# Tuning an antibody Fv against the molybdopterin synthase catalytic subunit

The target is the catalytic subunit of molybdopterin synthase from Pseudomonadota, an enzyme of molybdenum cofactor biosynthesis. The site is a mostly helical surface bordered by loops and strands. All structures here were predicted, and the binding changes came from a computer model judging those interfaces, not from experiments.

Target: MAIIDVTDEPIMAGQTYEDFCRDNHAAGGISMFVGRVRGGTTDILELEHYPGMTEKALKEISERATKRFQLIDIVIRHRIGAMKSGEDIVLVLAAAPHRHDAIHAVDYVMDFLKTAAPFWKRLTINGVSSWVDARESDQQAAERWG

Starting Fv: VH: EVQLQESGPSLVKPSQTLSLTCSVTGDSVSNGLRSWIRKFPGNKLEYMGYILQFGITDYHPSLKSRISITRDTSKNQYYLQLNSVTTEDTATYYCARGMMDYWGQGTSVTVSS VL: DIVLTQSPATLSVTPGDSVSLSCRASQSIKKYLHWYQQKSHESPRLLIKYRSTLMSGIPSRFSGSGSGTDFTLSINSVETEDFGMYFCQQIYGDQITFGGGTKLEIK

Predicted starting complex, target first:
Amino acid sequence: MAIIDVTDEPIMAGQTYEDFCRDNHAAGGISMFVGRVRGGTTDILELEHYPGMTEKALKEISERATKRFQLIDIVIRHRIGAMKSGEDIVLVLAAAPHRHDAIHAVDYVMDFLKTAAPFWKRLTINGVSSWVDARESDQQAAERWG
Amino acid sequence: EVQLQESGPSLVKPSQTLSLTCSVTGDSVSNGLRSWIRKFPGNKLEYMGYILQFGITDYHPSLKSRISITRDTSKNQYYLQLNSVTTEDTATYYCARGMMDYWGQGTSVTVSS
Amino acid sequence: DIVLTQSPATLSVTPGDSVSLSCRASQSIKKYLHWYQQKSHESPRLLIKYRSTLMSGIPSRFSGSGSGTDFTLSINSVETEDFGMYFCQQIYGDQITFGGGTKLEIK
Repeated sequence: MAIIDVTDEPIMAGQTYEDFCRDNHAAGGISMFVGRVRGGTTDILELEHYPGMTEKALKEISERATKRFQLIDIVIRHRIGAMKSGEDIVLVLAAAPHRHDAIHAVDYVMDFLKTAAPFWKRLTINGVSSWVDARESDQQAAERWG
Repeated sequence: EVQLQESGPSLVKPSQTLSLTCSVTGDSVSNGLRSWIRKFPGNKLEYMGYILQFGITDYHPSLKSRISITRDTSKNQYYLQLNSVTTEDTATYYCARGMMDYWGQGTSVTVSS
Repeated sequence: DIVLTQSPATLSVTPGDSVSLSCRASQSIKKYLHWYQQKSHESPRLLIKYRSTLMSGIPSRFSGSGSGTDFTLSINSVETEDFGMYFCQQIYGDQITFGGGTKLEIK
């Protein structure tokens, strides 16, 4: 059963993985990716989004990945709001009969997350906040494919 | 430089279908959110709907039975189709990207007999 | 739908005046409010996103504040190029909606 979640609460990656494994005992391969906040210990990353729109985009990505890689199950959890260095931003889990499909599904999902869900980033470094233009990042990723 | 440009008829008869094209340059139409917005006489703005990467769409409920937003990645264009128009659909139509940080110039459409 | 009510409908000022434009939401939209300027014969221009984030290239005399249901766009020392229509937009609800606009005009 797919779990698609956008939340301002901490991602419980370890517990989510344990539950996913229990629910997918028959999977031949399980693949996991955790994206984390990088930076100094006082840095704050804040992510903003369009509330319903990103959930729709994540659901579509998961459905396409499931069809393409014949997945047994998939989890996508994405955090929004304020986060410190070392906190988890995103969790992707994929279960498939074969390891190749599970691994590639996670890669596929992450490639499309960068372009399909426009998150806006605000960095606070030593008490000074600035916005990072996510549009420039999206343009650069799109230009690689064109 | 990202540019969006609307094109289509300036006059449409009641009960016909309004079809508009948004031509995109400097960006791929398949990346990110693409919307249609209209401005009625009297400066009222209405968000009509959008299309996302992978073709996910969502529409204003009052338009849902007669609106379609589609795209053609080979032409780098996306489209508005509005069926069964009435004089109340007379407006300036805009295409826009993302959080509406890029807008087309707008195209004026009059629905009249 | 979340209704955005802008006031006043028209604001007549002399260049150099400082002004505040109001946008009130029918329910809380947290910080999910954008401000647009539209001059005659031009497309709308995004000024401020998410209540208070000034877009690149927008003069610092523009600022936004508020939260929940009550929001304000402030222009310190209005300049002649600032005259035109101002719209608020919310992106919190299931449907994106705009306010009815405030016309800023020369006295």

Numbering runs sequentially along each chain. At the start, CDR-H2 lay against target K56, E60, I61, R64, F112, T115 and A116, while the other contacting CDRs gathered around target E48 to M53 and W120.

## Step 1: VH F to W at position 54

F54, in CDR-H2, rested against target I61, R64 and F112, with its backbone hydrogen-bonded to R64. For this binder, W was predicted to help binding, and it was kept. It retained the backbone bond and F112, and traded the other packing for target Q139 and A142. The larger ring probably bridged neighboring helices better.

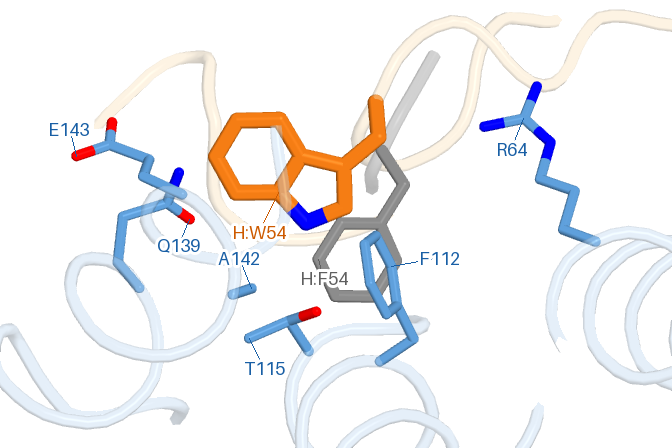
VH F to W at position 54 near target R64, F112, Q139 and A142, with the old binder laid onto the new pose (old side chain gray, new orange, target blue). Only one of the repeated predictions is pictured each time, with dashes for its possible hydrogen bonds; the text counts only contacts that most of the models share.

## Step 2: VH G to L at position 98

G98, in CDR-H3, only grazed target Y50. With L applied, modelled binding strengthened, and the change was carried forward. L98 also just brushed that ring, but the pose shifted: VH L33 and M99 reached target P118, and VH R97 formed a salt bridge with target D133. Despite some lost polar contacts, this reseating may explain the gain.

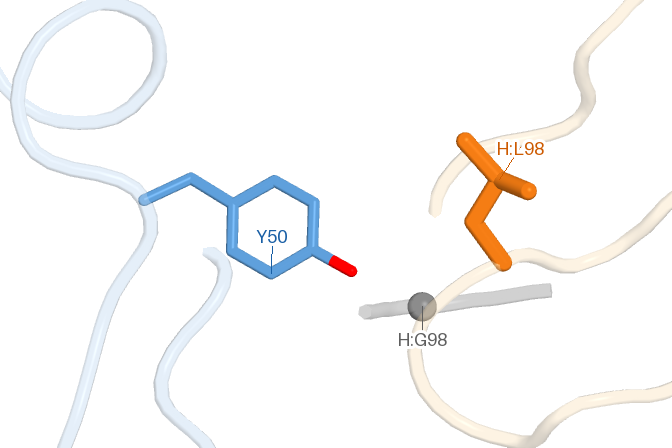
VH G to L at position 98 beside target Y50.

## Step 3: VH T to K at position 57

T57, in CDR-H2, had no steady target contact. Relative to the best design so far, K made the predicted interaction stronger, so it stayed. K57 had no steady contact either, but VH Q53 and W54 gained hydrogen bonds to target T115. The effect was presumably indirect, through how the loop sat.

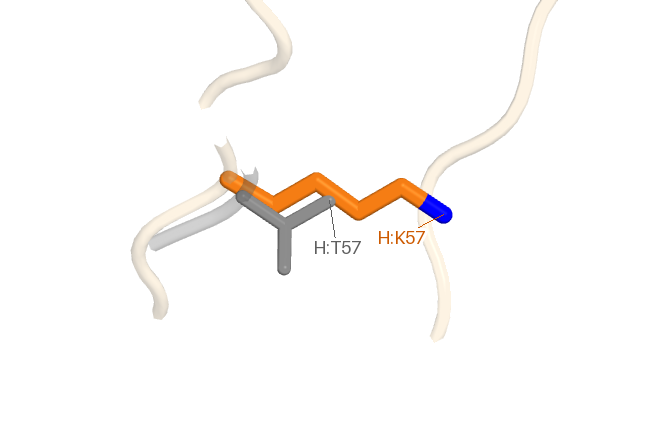
VH T to K at position 57, with no target residue close enough to draw.

## Step 4: VH D to I at position 58

D58, in CDR-H2, formed a salt bridge with target K56. When it came to I, predicted binding got far worse, and D stayed. I58 merely skimmed target M53, while VH L52, Q53 and W54 lost contacts with target A116, Q139 and W145, respectively. A bulkier, branched side chain may have pushed the loop out of place.

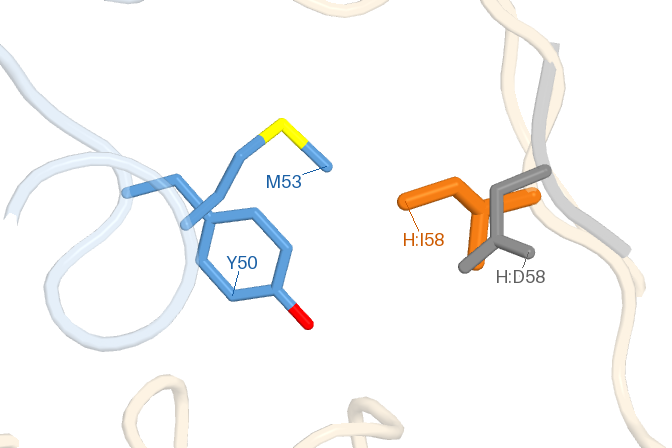
VH D to I at position 58 near target Y50 and M53, with the old binder laid onto the new pose.

## Step 5: VH M to R at position 99

M99, in CDR-H3, lay against target H49, Y50, P118 and W120, with a backbone hydrogen bond to W120. For this binder, R was predicted to be about binding-neutral and was not adopted. It kept the P118 and W120 contacts and bonded to the backbone of target F119, perhaps offsetting the packing it gave up.

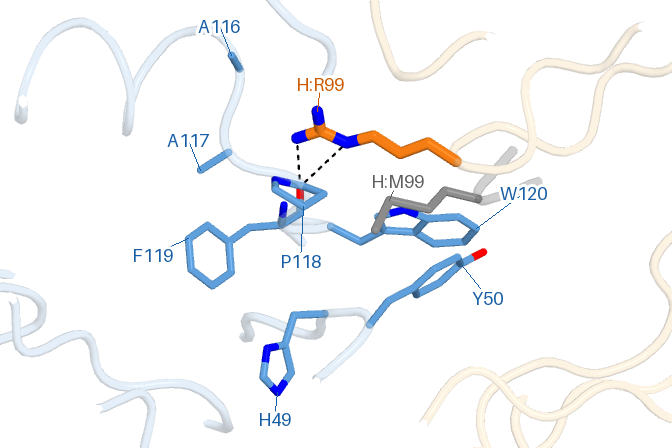
VH M to R at position 99 among target H49, Y50, P118, F119 and W120.

## Step 6: VL I to K at position 91

I91, in CDR-L3, leaned on target Y50. With K applied, modelled binding weakened, so I remained. K91 touched target Y50 and M53 and bonded to the P51 backbone, but VL Y92 lost its backbone bond to target G52. A long, charged side chain probably fitted awkwardly in this largely nonpolar spot, despite its extra contacts.

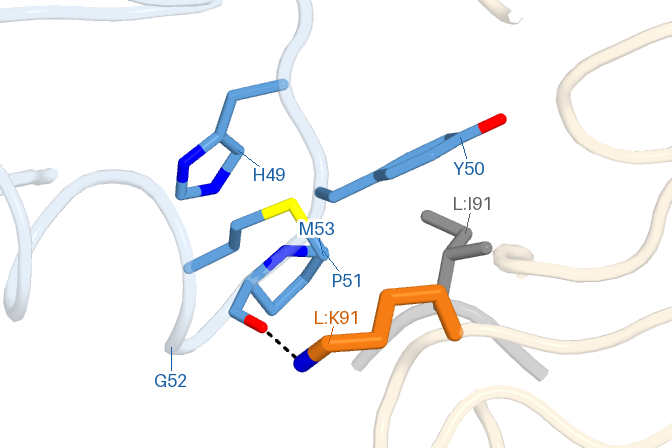
VL I to K at position 91 beside target Y50, P51 and M53.

## Step 7: VL Y to R at position 32

Y32, in CDR-L1, sat against target P51. Relative to the best design so far, R made the predicted interaction far weaker and was dropped. The variant had no reliable pose, so its contacts could not be read. Aromatic rings pair well with proline, and losing that pairing is one possible cause.

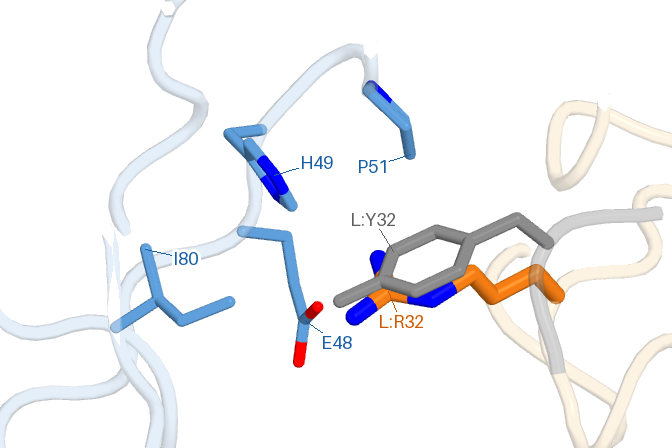
VL Y to R at position 32, with target E48, H49, P51 and I80.

## Step 8: VH L to N at position 52 and Q to A at position 53

Both CDR-H2 residues touched target A116, and Q53 also hydrogen-bonded to target Q139 and the T115 backbone. When it came to this pair, computed binding got worse, and neither was kept. Both still reached A116, but alanine could not make the side-chain bonds, and VH W54 lost its bond to target R64. This step could not separate the two effects.

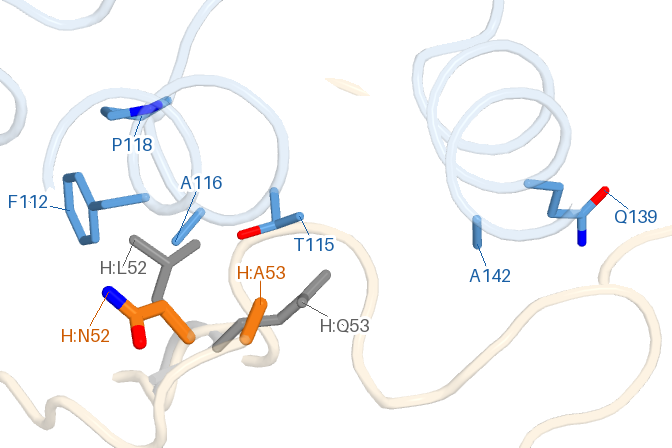
VH L to N at position 52 and Q to A at position 53 near target T115, A116 and Q139.

## Step 9: VL Y to D at position 50

VL Y50, in CDR-L2, lay against target E48 and bonded to the backbone of target H49. For this binder, D was predicted to leave binding about the same, so Y stayed. D50 put a negative charge near E48, but VL K49 gained a salt bridge to that glutamate, which may have compensated.

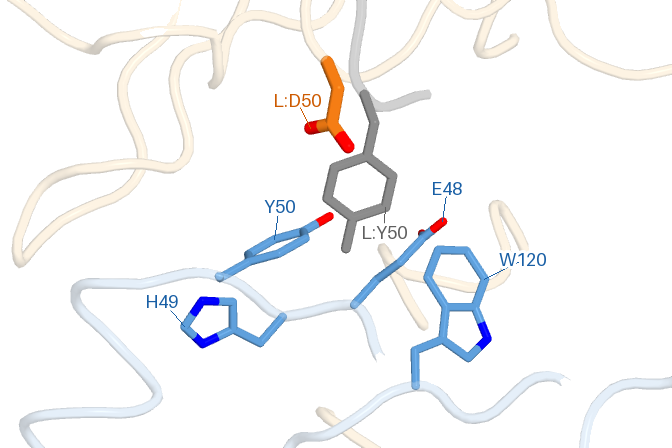
VL Y to D at position 50 near target E48 and H49.

## Step 10: VH M to P at position 99 and VL I to V at position 91

VH M99 touched target H49, Y50, P118 and W120, and VL I91 touched target Y50. With both changes applied, predicted binding strengthened, and both were carried forward. P99 contacted only W120, V91 still met Y50, and VL Y32 gained target H49. Proline may have stiffened CDR-H3, or the smaller residues may have fitted more snugly, but neither change was tested alone.

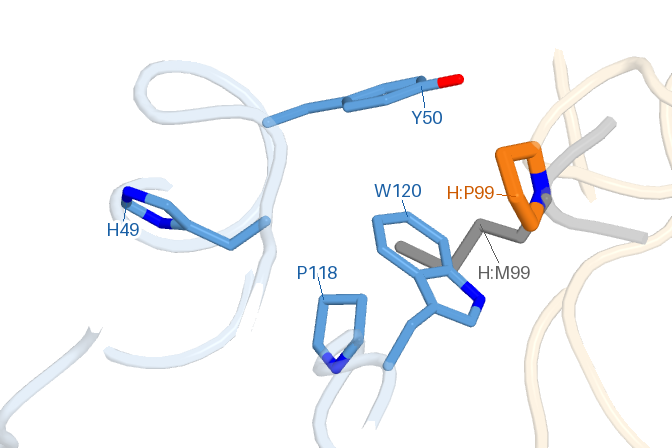
VH M to P at position 99 near target H49, Y50, P118 and W120.

## Step 11: VH N to I at position 31

N31, in CDR-H1, had no steady target contact. Relative to the best design so far, I made the predicted interaction neither clearly stronger nor weaker, and it was left out. It only brushed target A134 and E136, probably too far out on the rim to bury much surface.

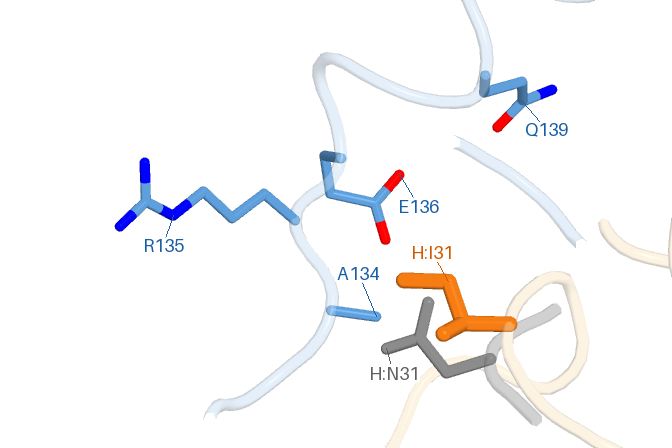
VH N to I at position 31 near target A134 and E136.

## Step 12: VH N to I at position 31 and VL D to E at position 94

VH N31 made no steady contact, while VL D94, in CDR-L3, touched target K56, bonded to it through the backbone and sat near the like-charged target E55. When it came to this pair, modelled binding stayed about where it was, and neither was adopted. I31 found no steady partner, and E94 only grazed target G52 and K56.

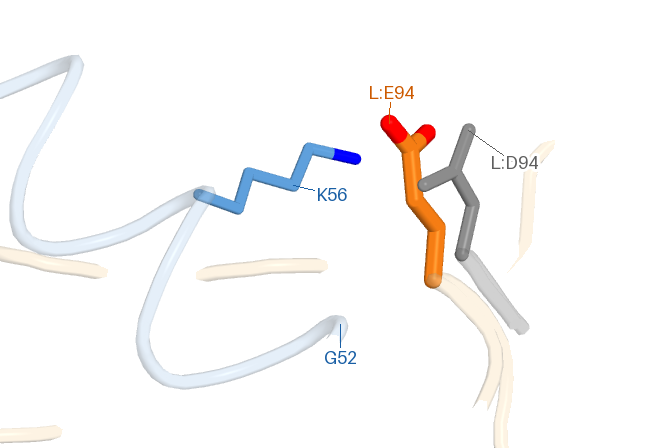
VL D to E at position 94 near target G52 and K56.

## Step 13: VL D to E at position 94

Here D94, with its contacts to target K56, was changed alone. For this binder, E was predicted to be roughly binding-neutral, so D remained. E94 again only skimmed target G52 and K56. Losing the K56 contacts may have been balanced by less repulsion from target E55.

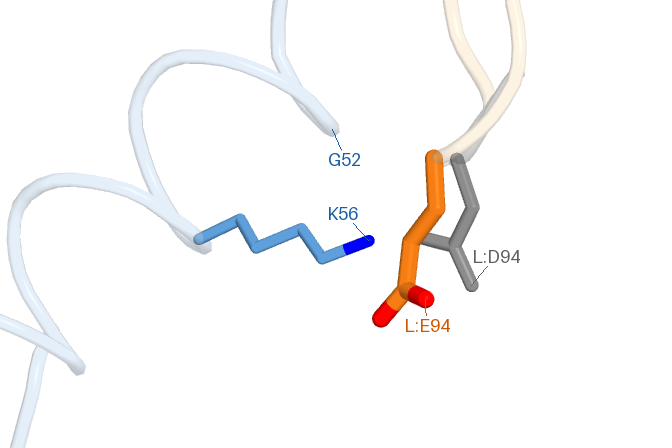
VL D to E at position 94, on its own, beside target G52 and K56.

## Step 14: VH L to N at position 52

L52 rested on target A116. With N applied alone, predicted binding weakened sharply, and L stayed. N52 hardly reached A116, VH Q53 lost its packing there, and VH W54 lost its bond to target R64, as in step 8. Leucine probably supported the loop against this nonpolar patch in a way that a small polar amide could not.

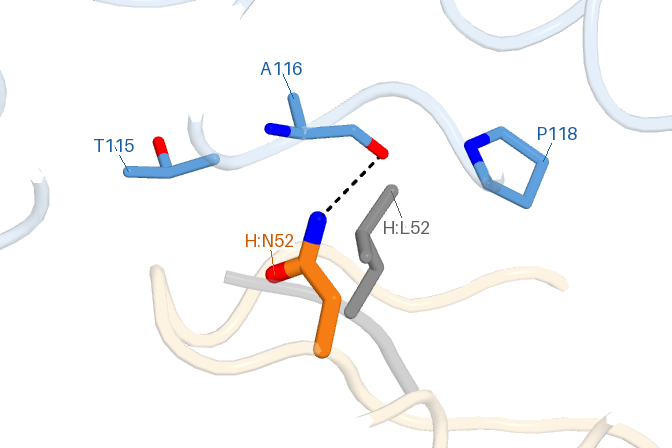
VH L to N at position 52 near target T115, A116 and P118.

## Step 15: VH D to G at position 58

D58 lay against target K56 and formed the salt bridge with it. Relative to the best design so far, G left the computed interaction about as strong, and it was not adopted. G58 made only glancing contact with K56. The bridge therefore looked dispensable, which pointed to bulk or shape as the trouble with isoleucine in step 4.

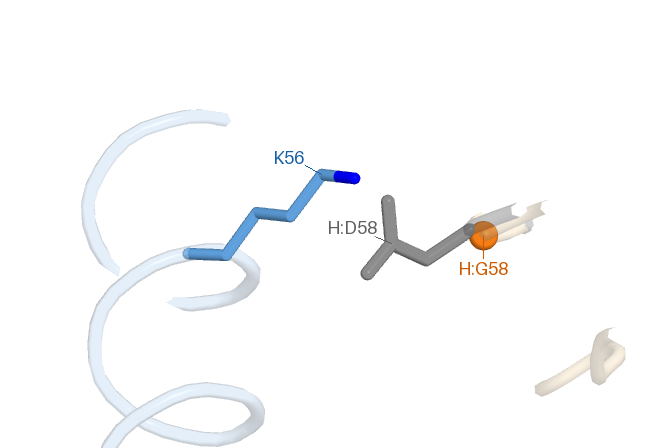
VH D to G at position 58 beside target K56.

## Step 16: VL Y to I at position 50

VL Y50 still touched target E48 and bonded to the target H49 backbone. When it came to I, predicted binding got worse, so Y was retained. I50 met target W120 instead. Aspartate had lost the same contacts at little cost on an earlier design, so this polar edge may favor a polar residue, though the contacts did not settle it.

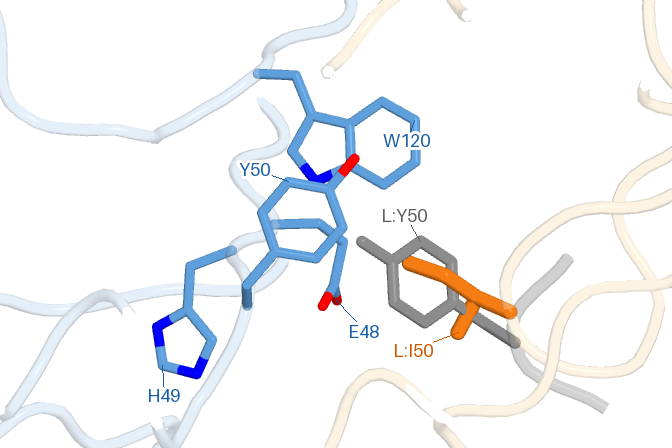
VL Y to I at position 50 near target E48, H49 and W120.

## Step 17: VH D to Y at position 58

D58 was still paired with target K56. For this binder, Y was predicted to hinder binding severely, and it was discarded. No trustworthy pose emerged. With glycine tolerated and isoleucine not, crowding was the likeliest explanation.

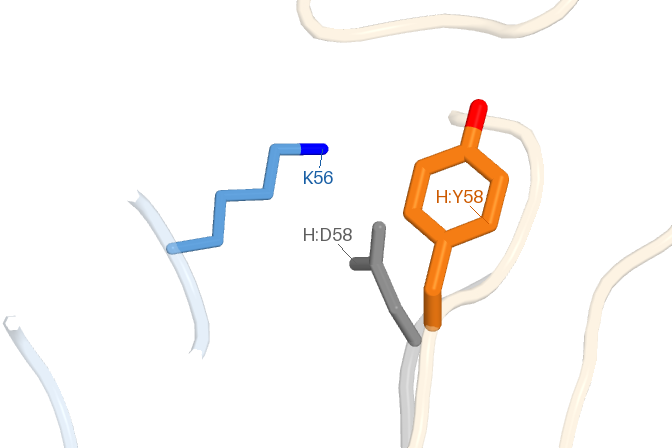
VH D to Y at position 58 near target K56, with the variant laid onto the earlier design's pose.

## The final design

The best design overall came from step 10 and carried VH W54, K57, L98 and P99 with VL V91. It was predicted to bind far better than the start, with a confidently modelled interface.

Final Fv: VH: EVQLQESGPSLVKPSQTLSLTCSVTGDSVSNGLRSWIRKFPGNKLEYMGYILQWGIKDYHPSLKSRISITRDTSKNQYYLQLNSVTTEDTATYYCARLPMDYWGQGTSVTVSS VL: DIVLTQSPATLSVTPGDSVSLSCRASQSIKKYLHWYQQKSHESPRLLIKYRSTLMSGIPSRFSGSGSGTDFTLSINSVETEDFGMYFCQQVYGDQITFGGGTKLEIK

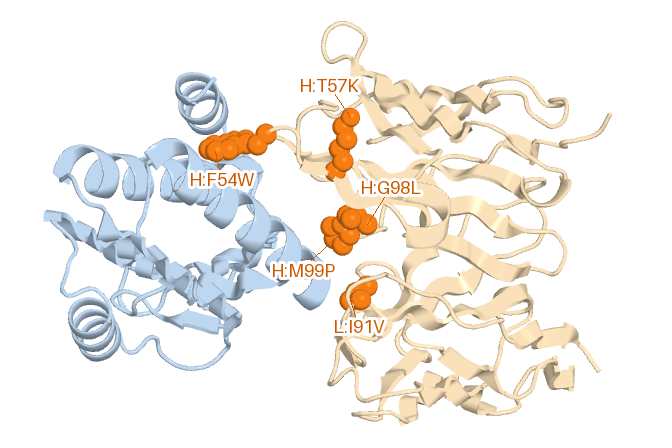
The whole final complex, with the target pale blue, the binder pale orange and side chains that differ from the start as orange spheres.

## What this target wants from a binder

The predictions favored a large aromatic at VH 54, where tryptophan ended up among target I61, Y108, D111, F112, A116, A142 and W145 and hydrogen-bonded to R64 and T115. Around it, they favored leucine at VH 52 against target A116 and lysine at VH 57, which seemed to act indirectly. VH Q53 added a bond to the target T115 backbone, though it was never changed alone.

Around target Y50, P51, M53 and W120, they favored nonpolar and aromatic side chains: leucine at VH 98, tyrosine at VL 32, and proline at VH 99 together with valine at VL 91. Tyrosine or aspartate suited VL 50, near target E48, and aspartate or glycine suited VH 58, near target K56. The changes tried at VH 31 and VL 94 mattered little.

The predictions argued against bulk at VH 58, asparagine at VH 52, isoleucine at VL 50, and long positive side chains at VL 32 or 91.